Interviewer: A tryptophan in a loop stands out at this site, on the archaeal large ribosomal subunit protein uL13. The binder is a nanobody, and both chains are numbered sequentially as shown.
Target sequence: MEKIYVDADMAIVGRLGTFVAKQLLRGSEVVVINSEKAIISGNSKMVVDNIRTLRQKGGSSQKGPKFPKLTDRLLKRMIRGMLPWDRAKGRDAFKRLRCFEGNPLTEEEQKKVKKLEMKVPAKYTTLKKVIELI
Starting nanobody: QVQLQESGGGLVQPGGSLTLSCAASGYTFSGYPMGWFRQAPGKENEGVAAIASGFGIATYADSVKGRFTISRDNAKDTVYLRMNSLKPEDTAIYYCASGGFLDGLPEDFEYWGQGTQVTVSS

A model of the two together, with the target as the first chain:
Amino acid sequence: MEKIYVDADMAIVGRLGTFVAKQLLRGSEVVVINSEKAIISGNSKMVVDNIRTLRQKGGSSQKGPKFPKLTDRLLKRMIRGMLPWDRAKGRDAFKRLRCFEGNPLTEEEQKKVKKLEMKVPAKYTTLKKVIELI
Amino acid sequence: QVQLQESGGGLVQPGGSLTLSCAASGYTFSGYPMGWFRQAPGKENEGVAAIASGFGIATYADSVKGRFTISRDNAKDTVYLRMNSLKPEDTAIYYCASGGFLDGLPEDFEYWGQGTQVTVSS
């Protein structure tokens, strides 16, 4: 089992989440840092509206009051939507994911951090901004 | 038994618009990413757009960004592809697929529809 560290700074959530989901399904543990700096490409209005609707329903479980107000928990929930959630392998993969705001890593862990190569989109919104708008 | 049924294809003039729909049944639709793919004559199957199960997180091929919008309605078990500013090069059979990833690789998707023809006349 490999432990993979990924920097979400300026990473497009859809592409970041694809990489993370594939690593998780292969059995790796994945740690994501700088979650607040992850970006949504293109039309953020649809994403913001979807989140607002989910908060009005009281969360994905239809129990409990809490849709996450922290970017790391929001990012983790977005990546959940990229896993085969109705199967045990998807739910078990999700347990191996940890997301953080900022960078809590030690110097040794920092040396292992991967930054994914991505084209910078013409329009984008950070998860920090998404949280401010909801 | 999983079933994906596309509709909304047809003949349209350049610059026109179409909206494709894909109705899903036989599984928990809200638990899976969905994608739209297309295959033009003599070309490989390519990813057009994909959408996560929630939050409206979507990815698009560069050739369709700004013109196409993928969306889903989990209450109706339906995924949509709204296609605007259509060009002759958009002519293809369009397929709905379920179970893959947002990078849109066809080999990762488990369930496929039969396809719907979109023809943009030139």
What surrounds that tryptophan?

Designer: Trp85 of the target shares its loop with Pro84, Asp86 and Arg87. Beside it, helices offer hydrophobic residues such as Val13, Leu25, Ile51, Met78 and Met82, plus the positive Lys22. The nanobody meets this surface with all three CDRs. Nothing here is measured in a lab: the structures are computed, and each effect is called from a structure prediction model's score for the interface.

Interviewer: Take Ser53His + Phe101Val, in CDR2 and CDR3. What do the old residues touch?

Designer: Ser53 hydrogen-bonds with the target's Gly81, and Phe101 packs against Thr18, Ala21, Lys22 and Leu25. The modelled interface deteriorates sharply, so the parent sequence stays. The model finds no reliable placement for this mutant, leaving no new contacts to read. Valine's smaller side chain probably fills the Phe101 site poorly.

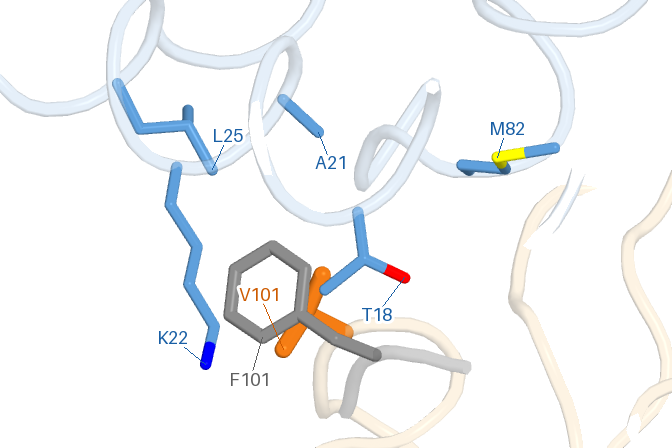
Phe101Val laid onto the parent's pose, old side chain gray and new one orange, with Thr18, Ala21, Lys22 and Leu25 of the target in blue. Only one of the repeated predictions is pictured each time, with dashes for its possible hydrogen bonds; the description keeps to bonds found in a majority of the models.

Interviewer: Next, Tyr32Glu + Ser53Gln, in CDR1 and CDR2?

Designer: Tyr32 rests on the target's Pro84 and Asp86 and hydrogen-bonds to Asp86 and Arg87; Ser53 holds Gly81. This mutant is predicted to be strongly deleterious, and the parent sequence is kept. Its placement is too uncertain to show contacts. Glu32 would bring a negative charge near Asp86, a plausible part of the problem.

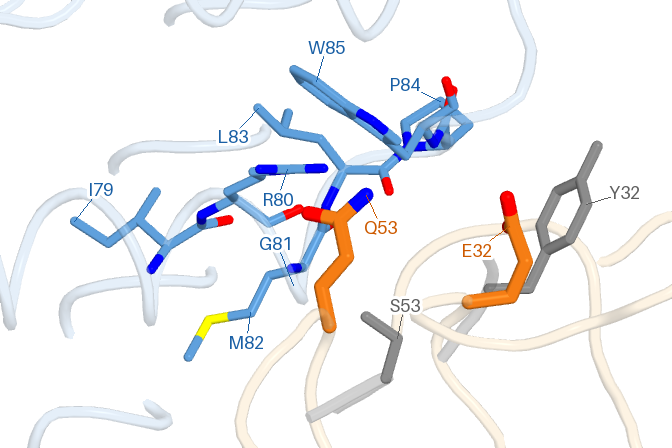
Tyr32Glu + Ser53Gln laid onto the parent's pose, near Gly81, Pro84 and Trp85 of the target.

Interviewer: And Ile57Asn + Glu110Tyr, in CDR2 and CDR3?

Designer: Ile57 sits against Val13, Val47, Met78 and Met82, while Glu110 forms a salt bridge with the target's Arg87. Predicted binding is much weaker, so neither substitution is carried forward. No dependable pose emerges. Polar Asn57 is likely a poor match for those hydrophobic neighbours, though the pair can't be separated.

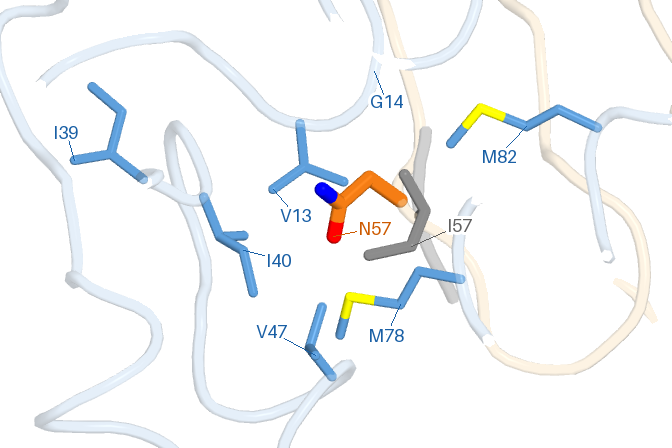
Ile57Asn laid onto the parent's pose, near Val13, Ile40, Val47, Met78 and Met82 of the target.

Interviewer: What about Thr28Met + Phe55Gly, in CDR1 and CDR2?

Designer: Thr28 packs against Asp86. Phe55 reaches Ile51, Leu54, Phe67, Arg77 and Met78 of the target. The mutant ranks far lower than the parent sequence, which remains in place. Again, the model can't settle the complex. Gly55 has no side chain to fill the hydrophobic site, which may explain much of the loss.

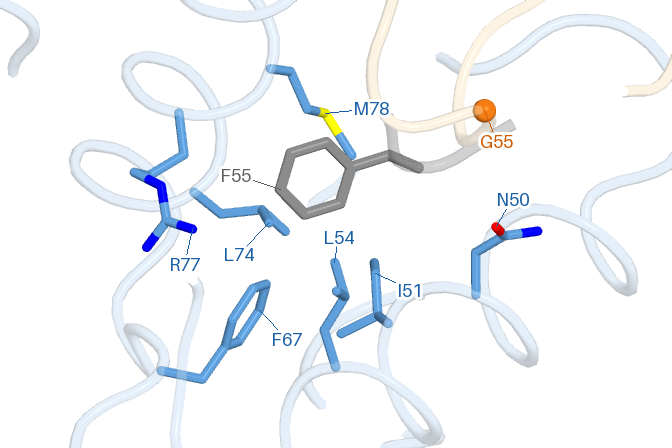
Phe55Gly laid onto the parent's pose, near Ile51, Leu54, Phe67, Arg77 and Met78 of the target.

Interviewer: Staying in CDR3, Leu102Val + Asp108Gln?

Designer: Leu102 lies on the target's Met82, with a backbone hydrogen bond to Thr18; Asp108 makes a salt bridge with Lys22. Together the substitutions are expected to hurt badly, and the parent sequence stands. The new contacts can't be read. Gln108 has no charge to offer Lys22, one likely cost.

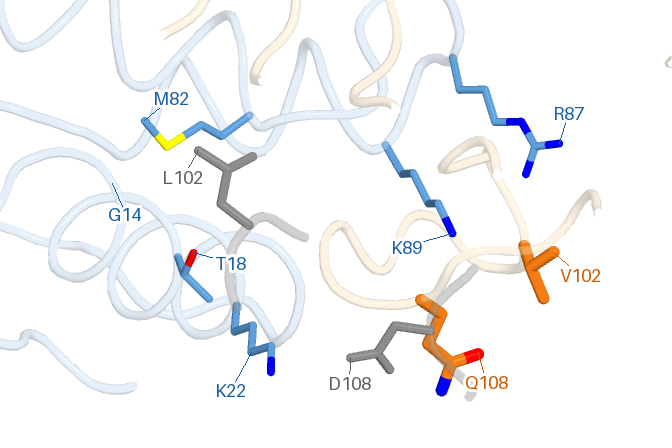
Leu102Val + Asp108Gln laid onto the parent's pose, near Thr18, Lys22 and Met82 of the target.

Interviewer: Pro33Arg + Ala52His, in CDR1 and CDR2?

Designer: Pro33 packs against Met82, and Ala52 only grazes Gly81 and Met82. The modelled interface gets much worse, so the parent sequence is unchanged. The mutant has no trustworthy pose. Arg33 would set a charged side chain against hydrophobic Met82, a probable mismatch, but His52 may contribute too.

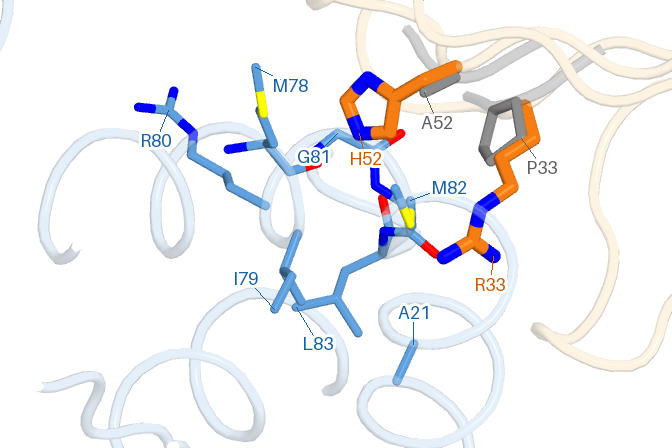
Pro33Arg + Ala52His laid onto the parent's pose, near Gly81 and Met82 of the target.

Interviewer: Now Tyr32Ala + Phe55Asn, in CDR1 and CDR2?

Designer: Tyr32 contacts Pro84, Asp86 and Arg87, and Phe55 fills the site lined by Ile51, Leu54, Phe67 and Met78. This one is predicted to be severely deleterious; the parent sequence holds. No interface can be read with confidence. Asn55 is polar where the target is mostly hydrophobic, a likely factor.

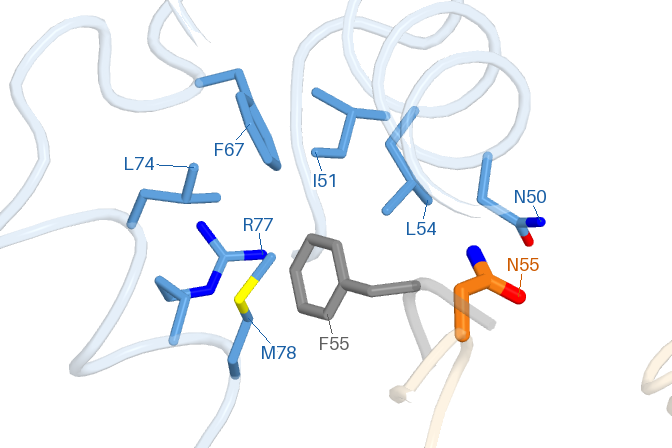
Phe55Asn laid onto the parent's pose, near Ile51, Leu54, Phe67, Arg77 and Met78 of the target.

Interviewer: Ser53Gln + Gly56Asn, both in CDR2?

Designer: Ser53 hydrogen-bonds with Gly81 through both backbone and side chain, while Gly56 only skims Met46, Val47 and Asn50. Predicted binding is clearly weaker, and the parent sequence stays. Gln53 keeps the backbone bond to Gly81, but its side chain turns to the backbone of Leu83; Asn56 packs against Asn50. Elsewhere, Gly31 loses its bond with Trp85, Phe55 its contact with Ile51, and Ile57 its contact with Val13. The larger side chains may disturb the loop.

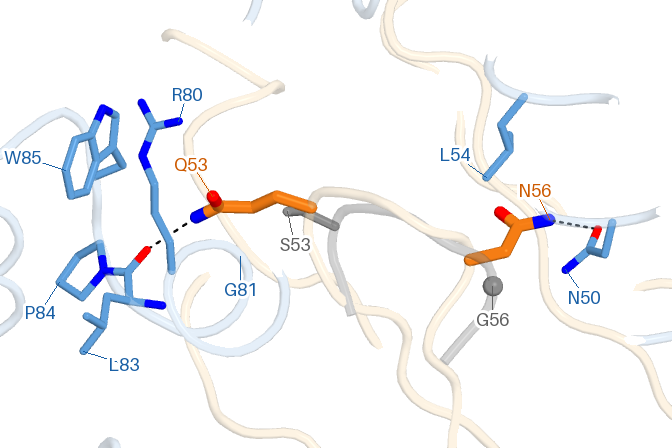
Ser53Gln + Gly56Asn, with Asn50, Gly81, Leu83 and Trp85 of the target.

Interviewer: Gly56Arg + Phe101Lys, in CDR2 and CDR3?

Designer: Gly56 makes only light contact, whereas Phe101 packs against Thr18, Ala21, Lys22 and Leu25. The mutant ranks far below the parent sequence, which is retained. Its position on the target is unresolved. Lys101 would place a positive charge near the target's Lys22, a likely source of repulsion.

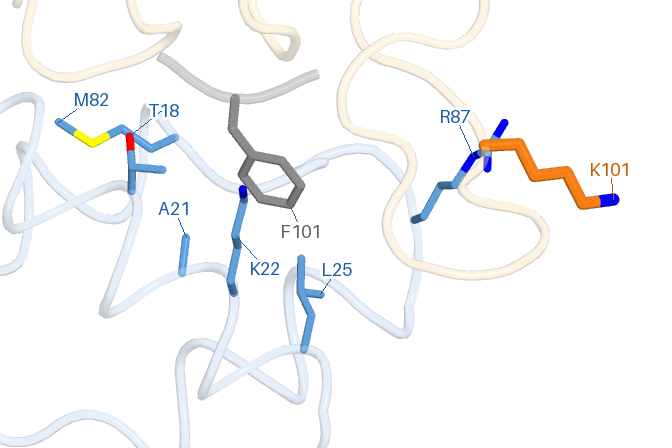
Phe101Lys laid onto the parent's pose, near Thr18, Ala21, Lys22 and Leu25 of the target.

Interviewer: Gly31Phe + Phe55Gln, in CDR1 and CDR2?

Designer: Gly31 shares a backbone hydrogen bond with Trp85, and Phe55 occupies its hydrophobic site. A steep deterioration is predicted, so the parent sequence carries on. The model gives no reliable contacts. Gln55 is polar among hydrophobic residues, which probably matters, though bulky Phe31 is untested alone.

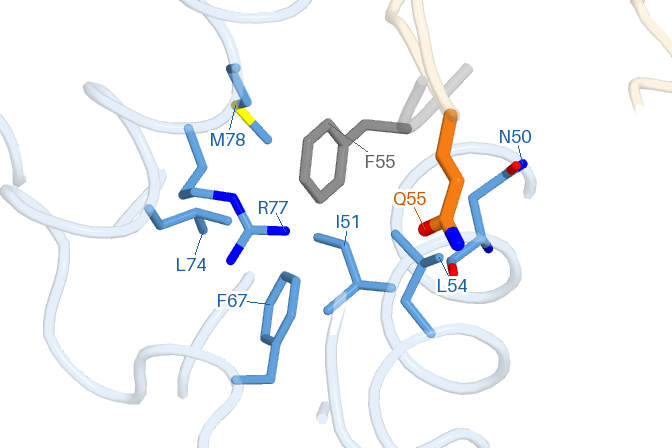
Phe55Gln laid onto the parent's pose, near Ile51, Leu54, Phe67, Arg77 and Met78 of the target.

Interviewer: Phe55Ile + Gly99Asn, in CDR2 and CDR3?

Designer: Phe55 has the contacts already described; Gly99 has no steady one. The pair is predicted to be beneficial, and this mutant becomes the parent sequence. Ile55 keeps Ile51, Arg77 and Met78, loses Leu54 and Phe67, and gains a backbone hydrogen bond to Asn50. Asn99 just brushes Pro84 and Arg87, and Ser53 no longer packs on Gly81. Isoleucine keeps the site hydrophobic, but the contacts don't fully explain the gain.

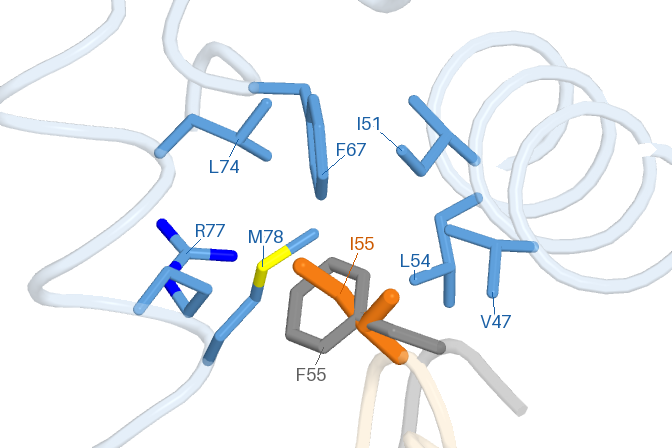
Phe55Ile, with Ile51, Leu54, Phe67, Arg77 and Met78 of the target.

Interviewer: From that new parent, Ser30Gly + Tyr32Gly, both in CDR1?

Designer: Ser30 has no steady contact. Tyr32 packs on Pro84 and Asp86 and hydrogen-bonds to Arg87. The modelled interface improves, and both glycines are carried forward. Gly30 now makes backbone hydrogen bonds with Trp85 and Asp86, while Gly31 gives up its own with Trp85. Gly32 barely grazes the target. Small residues may let the loop's backbone come close here.

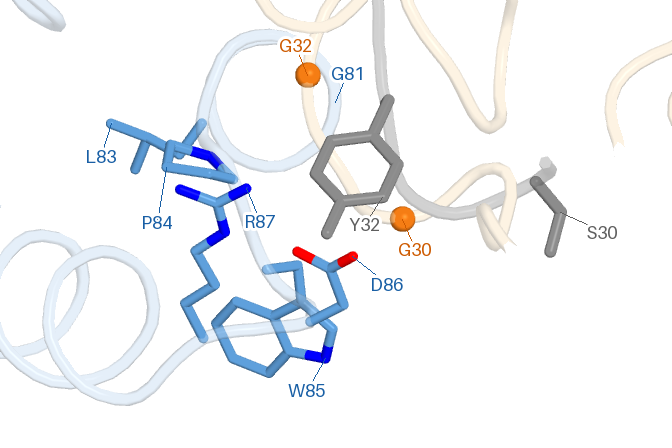
Ser30Gly + Tyr32Gly, with Pro84, Trp85, Asp86 and Arg87 of the target.

Interviewer: Gly54Val + Gly104Leu, in CDR2 and CDR3?

Designer: Gly54 lightly touches the target's Leu54; Gly104 has no steady contact. The mutant ranks higher and becomes the parent sequence. Val54 packs against Arg77 and Gly81, perhaps because it adds a side chain where there was none. Leu104 still touches nothing steadily. Tyr27 gains Asp86, and Phe29 gains Trp85 and Arg91, while Gly30 loses its bond with Trp85 and Ile55 its bond to Asn50. The two substitutions' shares are unknown.

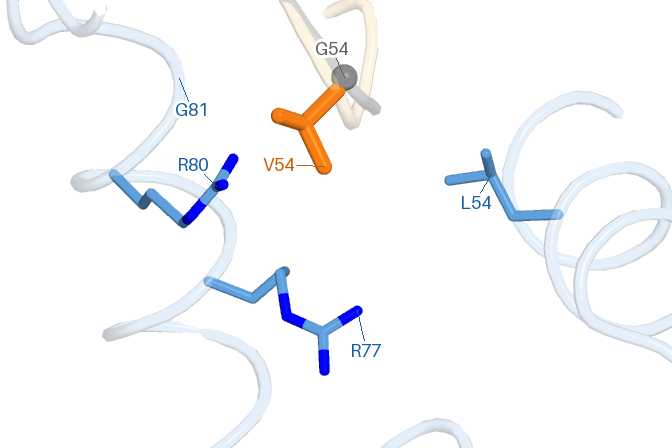
Gly54Val, with Leu54, Arg77 and Gly81 of the target.

Interviewer: On this parent, Ile57Asn + Phe101Tyr, in CDR2 and CDR3?

Designer: Ile57 now touches Ile40 as well as Val13, Val47, Met78 and Met82; Phe101 keeps its four contacts. The combination is expected to hurt severely, leaving the parent sequence in place. No credible pose survives. Both substitutions add polarity at largely hydrophobic contacts, a likely reason.

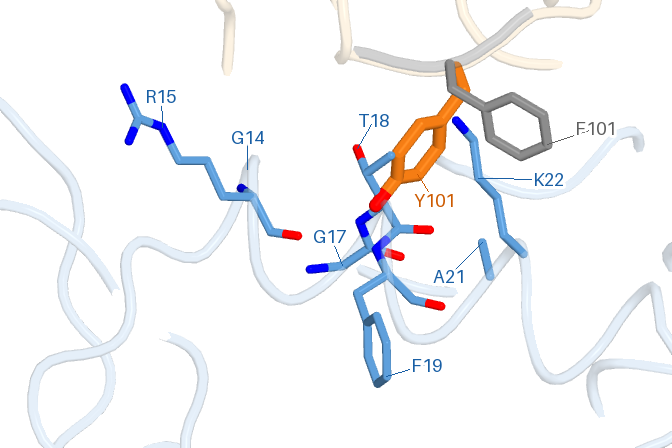
Phe101Tyr laid onto the parent's pose, near Thr18, Ala21 and Lys22 of the target.

Interviewer: Ile57Leu + Tyr111Asn, again in CDR2 and CDR3?

Designer: Ile57 has those five hydrophobic neighbours, and Tyr111 hydrogen-bonds to Asp86 and Arg87. Predicted binding is weaker, so the parent sequence remains. Leu57 keeps only Val13, and Asn111 has no steady contact. Ile55 regains its bond to Asn50, but Gly56 loses one there, Gly30 loses Asp86, and Phe29 loses Arg91. Leucine is equally hydrophobic, so its different shape may matter.

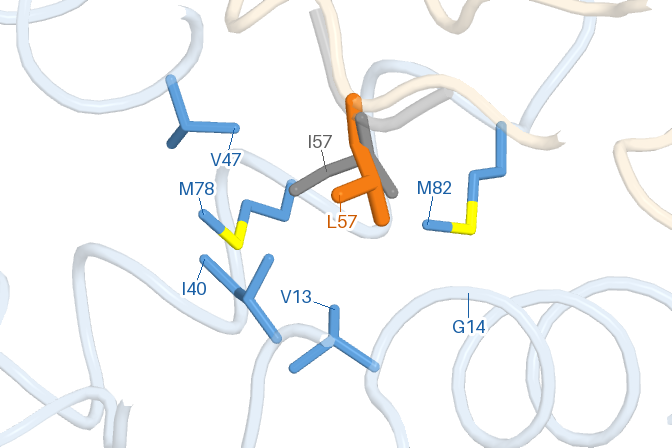
Ile57Leu, with Val13, Ile40, Val47, Met78 and Met82 of the target.

Interviewer: Asp103Ser + Glu110Ile, in CDR3?

Designer: Asp103 packs on Thr18 and pairs with Lys22; Glu110 pairs with Arg87. The modelled interface deteriorates drastically, and the parent sequence is kept. Ser103 makes no steady contact, Ile110 merely packs on Arg87, and Asp108 loses its salt bridge with Lys22. New backbone bonds from Thr28 and Phe29 to Asp86 don't compensate. Losing negative charge opposite Lys22 and Arg87 is the likely reason.

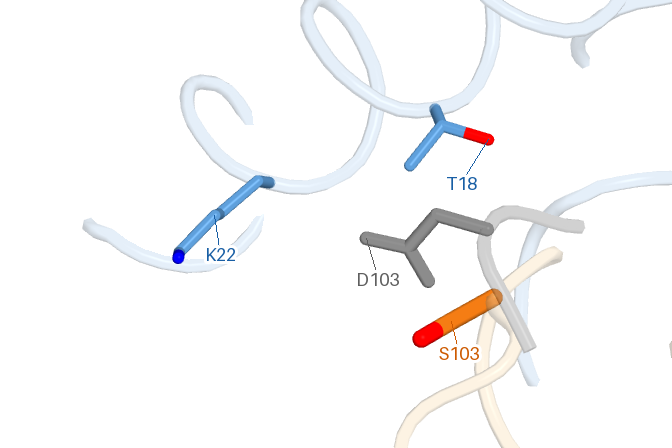
Asp103Ser, with Thr18 and Lys22 of the target.

Interviewer: Gly32Phe + Pro33Thr, in CDR1?

Designer: Gly32 brushes Gly81 and the loop from Leu83 to Trp85, while Pro33 packs on Met82. This is predicted to be highly deleterious, so the parent sequence stays. Phe32 packs on Pro84, but Thr33 only skims Gly81 and Met82. Gly31 regains its bond with Trp85, yet Phe29 loses Trp85 and Arg91, and Gly30 loses Asp86. Phe32's bulk may displace the loop.

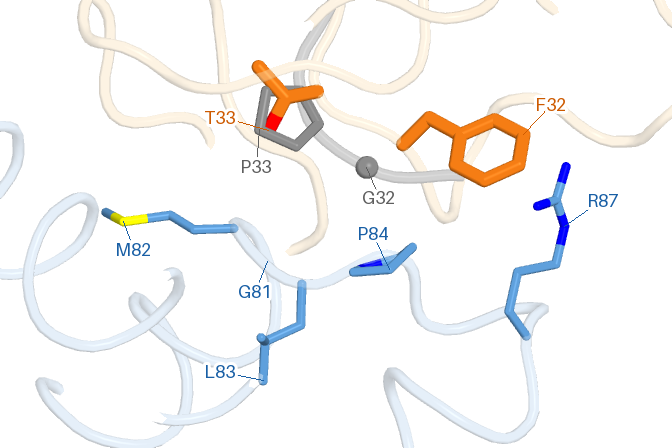
Gly32Phe + Pro33Thr, with Gly81, Met82, Pro84 and Arg87 of the target.

Interviewer: And Gly56Asp + Leu102Tyr, in CDR2 and CDR3?

Designer: Gly56 makes a backbone hydrogen bond to Asn50, and Leu102 packs on Met82. The mutant ranks much lower; the parent sequence is unchanged. Without a dependable pose, the contacts are unknown. Tyr102 is bulkier and more polar than leucine, possibly a poor match for Met82.

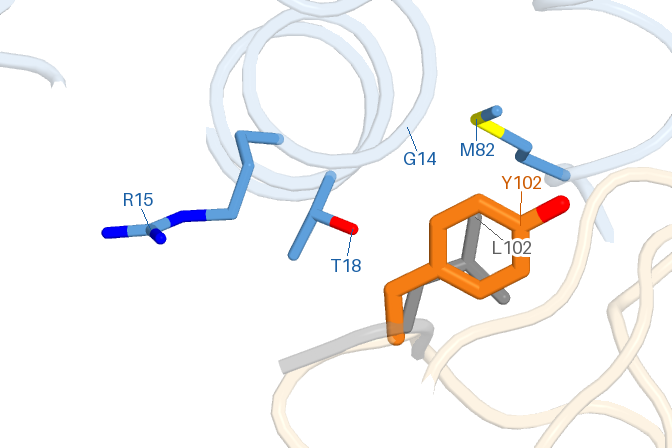
Leu102Tyr, with Gly14, Arg15, Thr18 and Met82 of the target.

Interviewer: Which sequence stands at the end?

Designer: The parent carrying Ser30Gly, Tyr32Gly, Gly54Val, Phe55Ile, Gly99Asn and Gly104Leu. It ranks far higher than the starting design, with a confidently modelled interface.
Final nanobody: QVQLQESGGGLVQPGGSLTLSCAASGYTFGGGPMGWFRQAPGKENEGVAAIASVIGIATYADSVKGRFTISRDNAKDTVYLRMNSLKPEDTAIYYCASNGFLDLLPEDFEYWGQGTQVTVSS

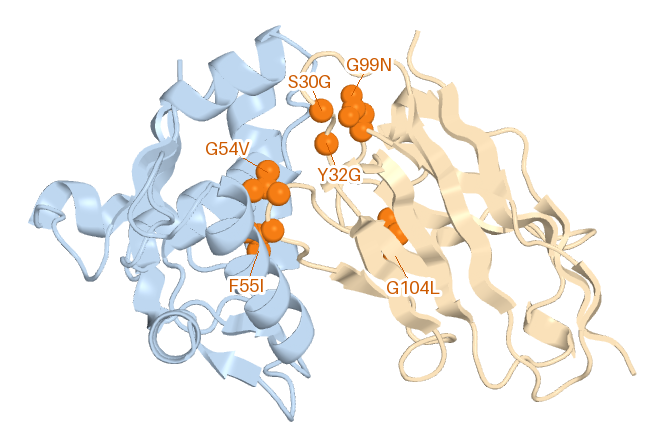
The whole final complex, target pale blue and nanobody pale orange, with side chains that differ from the start as orange spheres.

Interviewer: So what does this target want from a binder?

Designer: The predictions favor hydrophobic side chains at three binder positions: isoleucine at 57, phenylalanine at 101, and phenylalanine or isoleucine at 55. Polar replacements there always sit in losing pairs, as do the smaller Val101 and the side-chain-free Gly55. Leu102 and Pro33, both against Met82, also look worth keeping.

They favor negative charge facing the target's positive residues: Asp103 and Asp108 for Lys22, Glu110 for Arg87. In CDR1, small glycines at 30 and 32 suit the loop around Trp85 and Asp86, and Val54 adds contact with Arg77. Ser53 and Gly56 are best left alone, since every mutant changing them ranks lower.

What to avoid is polarity in the hydrophobic sites, positive charge near Lys22, and bulk at position 32. Every mutant here carries two substitutions, so these remain predictions about likely contributors, not isolated effects.